Engineer: The target is a putative pyridoxamine 5'-phosphate oxidase domain-containing protein from Mycobacterium: MPKPDIRMDAKEIDDFLSRCEIMAVGTVDADGWPTATLTHSEFHTRTLLLRLDPIDPVAVNAVARQQLCCVADEHQSYYEIRGVIVHGHPNFVDKAVRVDIERRTGFDFGKLQRDESV

The starting minibinder is: MIKAFIARETNTELAARLREALEDPDDEEERRELVEEMVEELKESGLDPEDRFRLILASIGIMAPDDDDEDELLELVFVVVKVLREQ

Co-folded model of the target and the binder:
């Protein structure tokens, strides 16, 4: 299968993250297995603020490992799925987790409708 | 508070398979099988389909190599989309 151009550019990613209210947050547990939870999120330039309880096992594990992955997505229809995958370094702040964003990967399946037939 | 994805209790063999499948570009069938297992586990959770998508991607994203291989990550997004649409 060819690699279609579904990537978002930096402006598209910023716009998307600015609208996000909910993200999935993933980490790796002590047995090496991925575990994830949903949380409310706020985007602030190069950081995310996650409304994770400091006692949440995902938050504790992510901070201890200094690694997490956050995912936001939205769907306008069955064929127009888009989202952003964020990797970053979490730290506890007052009643929340602040993520310093290291990498962002945006995808937008709506671009397939305008670039080629499938 | 949003519903949490409860990771199944794992053995290190399954975790190693997941990492190996995500790092090997030629092991596409194993990746699909692992994604299908994750989807089946989440179907029994009662979560909305939209929540399943982001939870699976977050789980795969944390396991994927976090160096230069963003093309591999996007190919995994395609696999997840295909599996969820087939369910």

Analyst: All the structures and binding effects here come from computation, not measurement.

Engineer: What does R8Q+D51E+L74F do to the binder?

Analyst: Predicted affinity is lower. In a binder loop, Q8 gives up arginine's contact with target W33. E51 still meets target L38, while F74 in helix 4 adds target I6 and F107 to the R7 and T105 that leucine reached. Binder D71 also loses its salt bridge to target K3. No single mutation can be blamed.

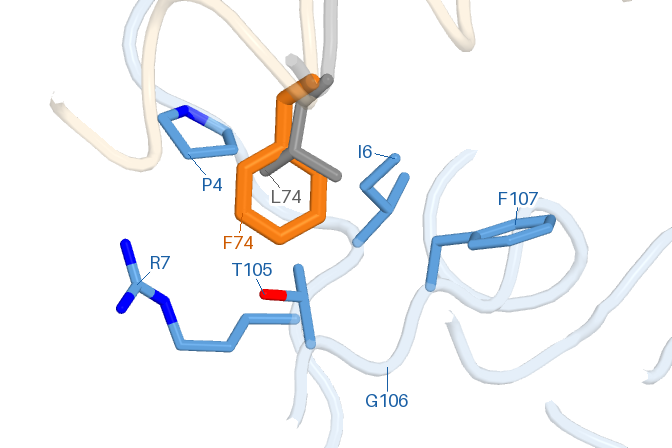
L74F is shown with the old side chain gray, the new one orange, and target residues including I6, R7 and F107 blue. Throughout, dashed lines are the polar contacts of just the one model drawn; the description keeps to bonds found in a majority of the models.

Engineer: How about R54V+I62H+R85V?

Analyst: It is far inferior by the score, with no reliable placement on the target. In the parent sequence, R54 forms a salt bridge with target D73, I62 lies against target G26, V28 and C69, and R85 hydrogen-bonds to the backbone of target Y78. Losing any of these could matter.

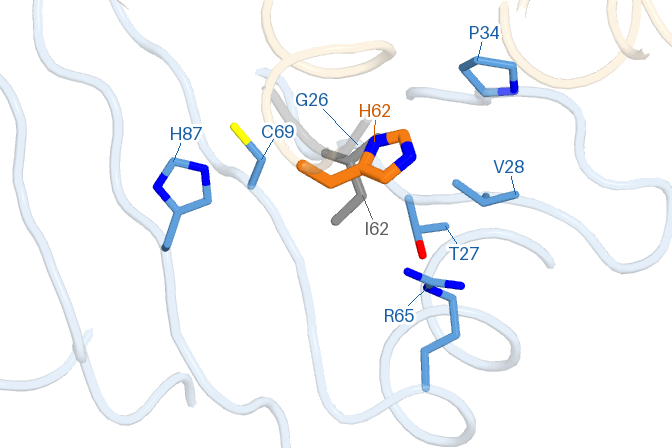
I62H is shown near target G26, V28 and C69.

Engineer: And L57F+E75R+F78Y?

Analyst: That combination is predicted to be damaging. F57 keeps target V71 and F107 and adds D73, but neighboring binder F53 loses both D73 and F107. Y78 retains target F109 while letting go of P4 and I6. Binder position 75 makes no steady contact either way. The larger side chains may disturb the nonpolar fit.

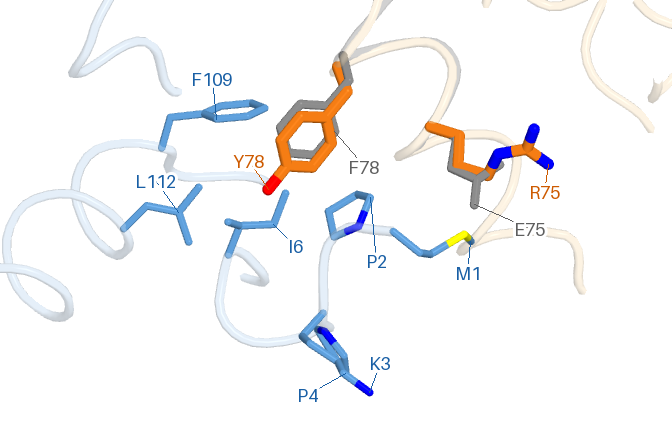
F78Y and E75R are shown with target P4, I6 and F109.

Engineer: What happens with A58I, in helix 3?

Analyst: It is predicted to be tolerated, with no clear gain. Isoleucine adds target G26 to alanine's contacts with A24 and V71, but binder D51 and R54 slip off target L38. Those changes may offset each other. The parent sequence stays.

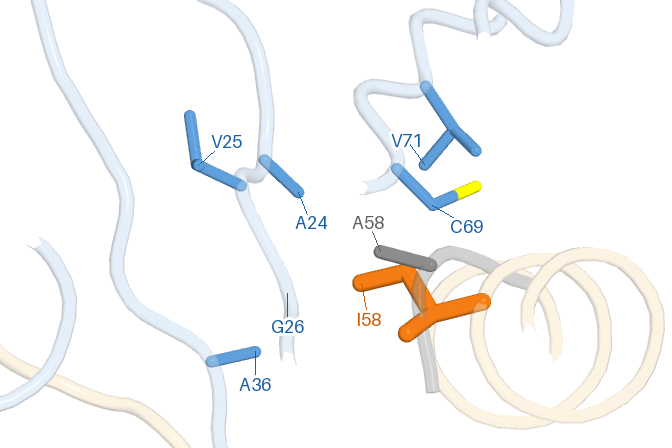
A58I is shown beside target A24, G26 and V71.

Engineer: What about L55D, in the same helix?

Analyst: Predicted affinity is much lower, and no dependable bound structure emerges. Leucine covers target A24, A36, T37 and L38. Aspartate would put a charge on this mostly nonpolar strand surface, probably shedding water without finding a compensating partner.

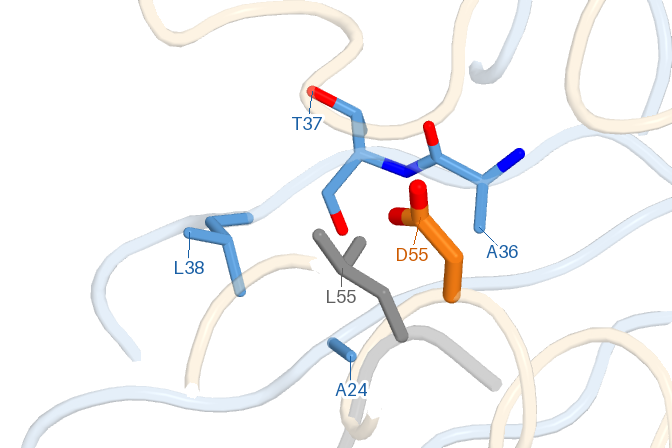
L55D is laid onto the earlier design's pose, near target A24, A36, T37 and L38.

Engineer: And L55I at that position?

Analyst: The score is essentially unchanged. Isoleucine reaches the same target residues as leucine. Together with the aspartate result, this suggests that nonpolar character matters here more than the exact branching. Leucine remains.

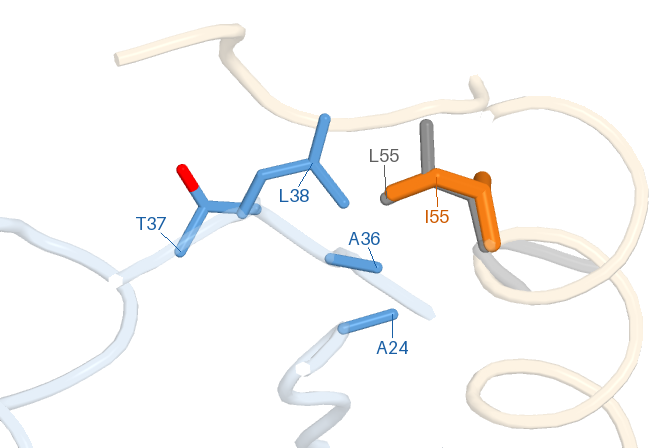
L55I is shown with target A24, A36, T37 and L38.

Engineer: How does R54Y fare?

Analyst: It is predicted to be severely damaging, leaving the binding arrangement uncertain. Arginine runs along target A24, L38 and V71, and engages D73 through both a salt bridge and a backbone hydrogen bond. A rigid, uncharged ring probably cannot reproduce that flexible reach.

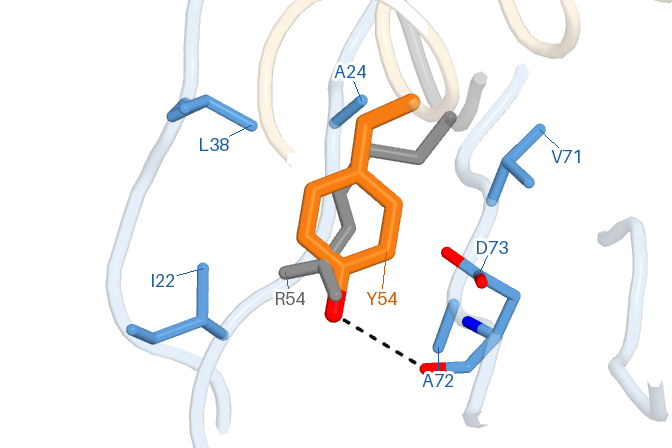
R54Y is shown near target A24, L38, V71 and D73.

Engineer: What comes of R19H+E50H+D66Q?

Analyst: Predicted affinity is about level. H50 hydrogen-bonds to target D73 and H75, where glutamate only rested against H75. Q66 meets target H87 and makes a backbone hydrogen bond to R103, while H19 loses a faint contact with target G32. The added polar bonds may merely replace bonds to water. Nothing is carried forward.

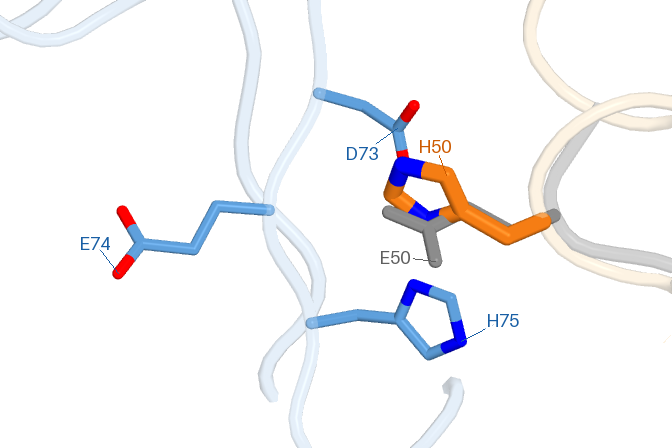
E50H is shown beside target D73 and H75.

Engineer: What does G61A do in helix 3?

Analyst: This variant is superior by the score and becomes the parent sequence. Glycine made a backbone hydrogen bond to target H87. Alanine lightly brushes target C69, I85 and H87, and binder L57 now reaches I85. The methyl group may fill a small gap, and alanine generally stabilizes a helix better than glycine.

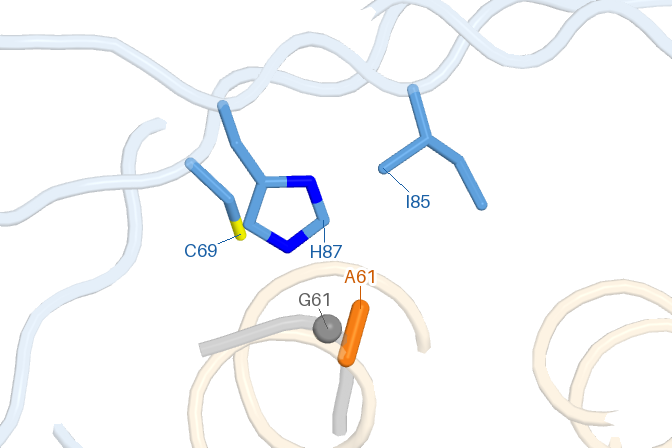
G61A is shown with target C69, I85 and H87.

Engineer: How does F53R compare with that?

Analyst: Predicted affinity is lower. Arginine gains a salt bridge to target D73 and a hydrogen bond to H75, and keeps I81, but loses phenylalanine's contact with F107. Binder R54 and L55 also leave target A24. The new polar bonds apparently do not repay the lost nonpolar packing.

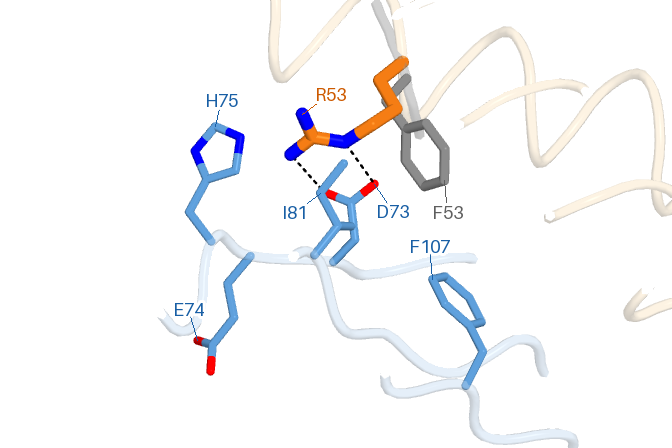
F53R is shown among target D73, H75, I81 and F107.

Engineer: And A58I+D68P+V80A?

Analyst: Together they are predicted to be advantageous, and all three enter the parent sequence. I58 extends from target A24 and V71 to V25, G26 and C69. P68, in a loop, meets target H87 and R103, where aspartate had no steady contact. Binder position 80 has none before or after. Helix 1 gains contacts with target W33 and P34, although binder R54 loses its salt bridge to D73, so that bridge seems dispensable. A58I alone was neutral before G61A, and the credit cannot be assigned to it.

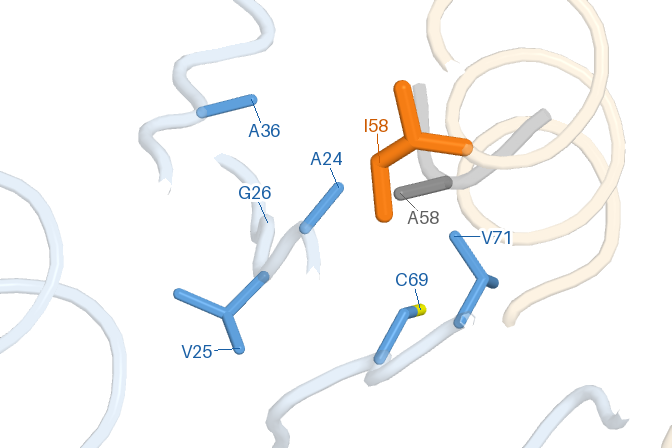
A58I is shown with target A24, V25, G26, C69 and V71.

Engineer: What about A61Y?

Analyst: It scores as far inferior, and the binder shifts position. In the current parent sequence, alanine contacts target C69 and makes a backbone hydrogen bond to H87. Tyrosine meets I85 instead, and helix 1 loses contacts with target W33 and P34. The site probably has room for a methyl group but not a ring.

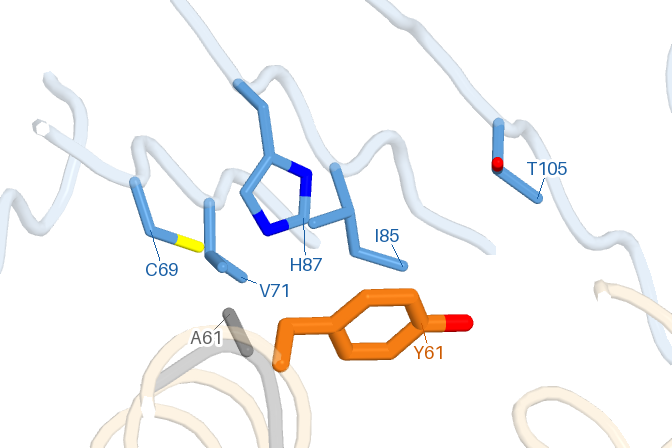
A61Y is shown near target C69, I85 and H87.

Engineer: How does I6Y do, in the binder's first loop?

Analyst: It is predicted to be tolerated, without benefit. Tyrosine lies against target P34, T35 and A36 just as isoleucine does. This spot seems to accept either shape, and I6 stays.

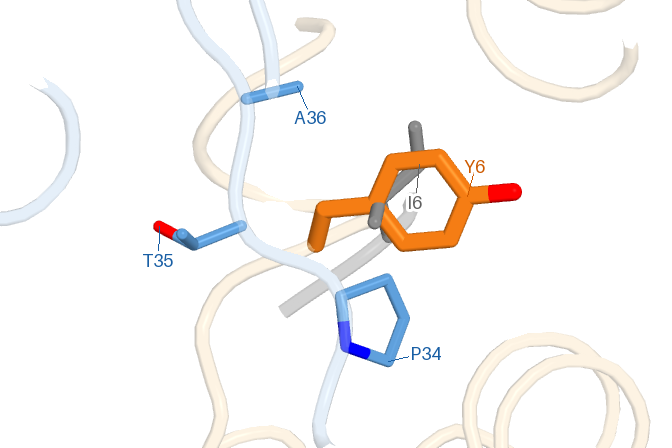
I6Y is shown beside target P34, T35 and A36.

Engineer: What is the effect of I2V+R8S+F53H?

Analyst: Predicted affinity is far lower. V2 keeps target L38, but S8 loses W33, as do binder A15 and A16. H53 trades target D73, I81 and F107 for H75. That echoes the loss of F107 with F53R, though the mutations' effects cannot be separated here.

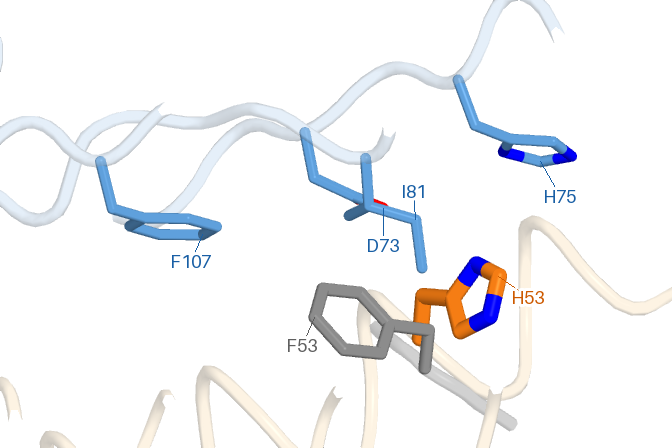
F53H is shown with target D73, H75, I81 and F107.

Engineer: And E70D, in helix 4?

Analyst: By the score it is a tie. The shorter acid switches its salt bridge from target R7 to R103 and adds a hydrogen bond to T105, while binder P68 loses target H87 and R103. It looks like an even exchange, and E70 is retained.

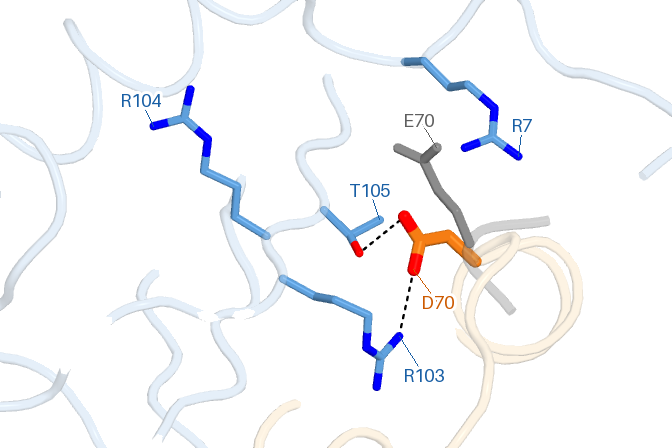
E70D is shown near target R7, R103 and T105.

Engineer: How about R19E+A61V+F78R?

Analyst: The prediction is that this is strongly damaging. E19 loses arginine's hydrogen bond to the backbone of target D31 and its contacts with G32 and W33. V61 brings more bulk against target C69, I85 and H87. R78 keeps target I6 and F109 and bonds to the P4 backbone, but loses L112. Charge repulsion near D31, crowding and a charge on a nonpolar patch are all plausible causes.

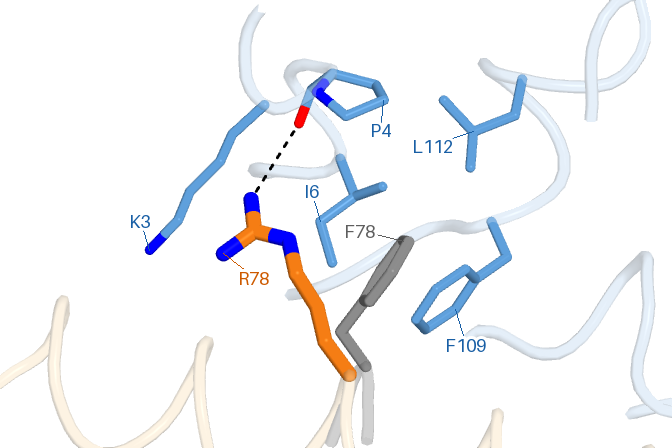
F78R is shown with target P4, I6, F109 and L112.

Engineer: What does L57N do?

Analyst: Predicted affinity is sharply lower. From helix 3, leucine spans target V71, I85 and F107, whereas asparagine keeps only V71. A polar amide probably makes a poor filler for this hydrophobic patch.

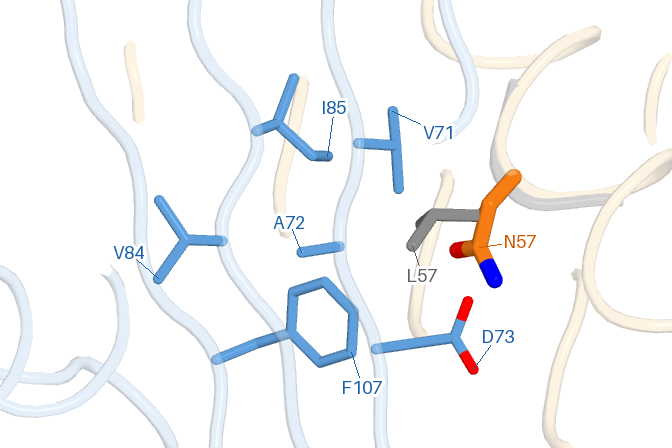
L57N is shown among target V71, I85 and F107.

Engineer: And L74M?

Analyst: It is predicted to be advantageous and joins the parent sequence. Methionine keeps target R7, gives up T105 and reaches I6 and F107. Its flexible chain may settle well between those nonpolar residues. Phenylalanine reached them too in an inferior variant, but that carried other mutations, so reaching them is no guarantee.

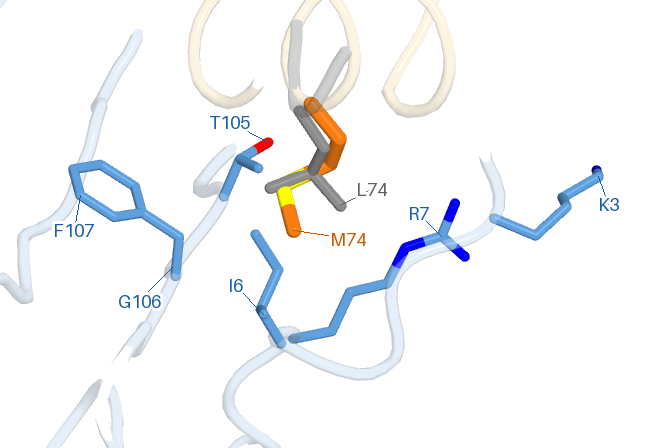
L74M is shown with target I6, R7, T105 and F107.

Engineer: What happens with T12R+L34R+V81I?

Analyst: This variant is markedly inferior by the score. Binder positions 12 and 34 have no steady target contact before or after, and binder I81 meets target I81 and F109 as valine did. Elsewhere, binder I6 loses its backbone hydrogen bond with target A36, and binder R8 leaves W33. The mutated residues' own contacts do not explain the drop.

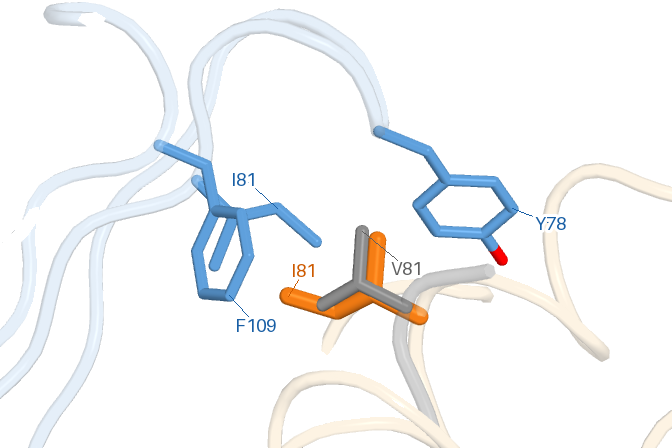
V81I is shown beside target Y78, I81 and F109.

Engineer: Which design comes out best overall?

Analyst: The one carrying A58I+G61A+D68P+L74M+V80A. Its predicted affinity is far higher than the starting design's, and its interface is modelled with confidence: MIKAFIARETNTELAARLREALEDPDDEEERRELVEEMVEELKESGLDPEDRFRLILISIAIMAPDDPDEDELMELVFVAVKVLREQ

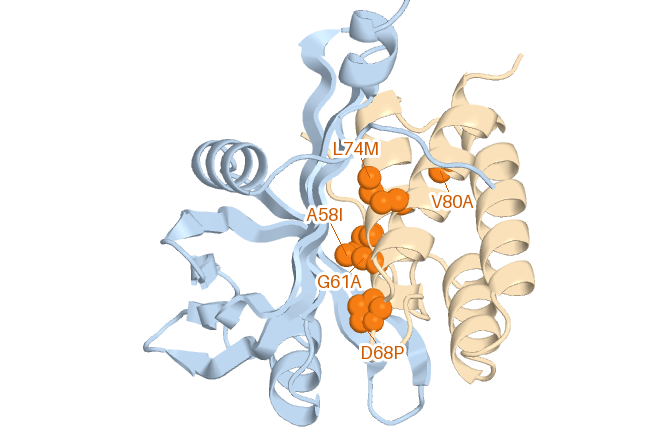
The final complex is shown with the target pale blue, the binder pale orange and side chains that differ from the start as orange spheres.

Engineer: So what does this target want from a binder?

Analyst: The predictions favor nonpolar side chains from helix 3 against the target's strands. That means phenylalanine at binder position 53 for target I81 and F107, leucine or isoleucine at 55, and leucine at 57 for target V71, I85 and F107. Position 58 accepts alanine or isoleucine. Position 61 favors alanine over both glycine and tyrosine. Arginine is worth keeping at 54, even without its salt bridge.

In helix 4, they favor methionine at 74, with binder V77, F78 and V81 covering target F109. At the edges, the best design sets binder R8 and helix 1 against target W33, and P68 against target H87 and R103.

They argue against polar or charged replacements at 53, 55 and 57, and against tyrosine at 54 or 61. Extra hydrogen bonds or salt bridges are no assurance of higher predicted affinity, especially when they cost nonpolar contact.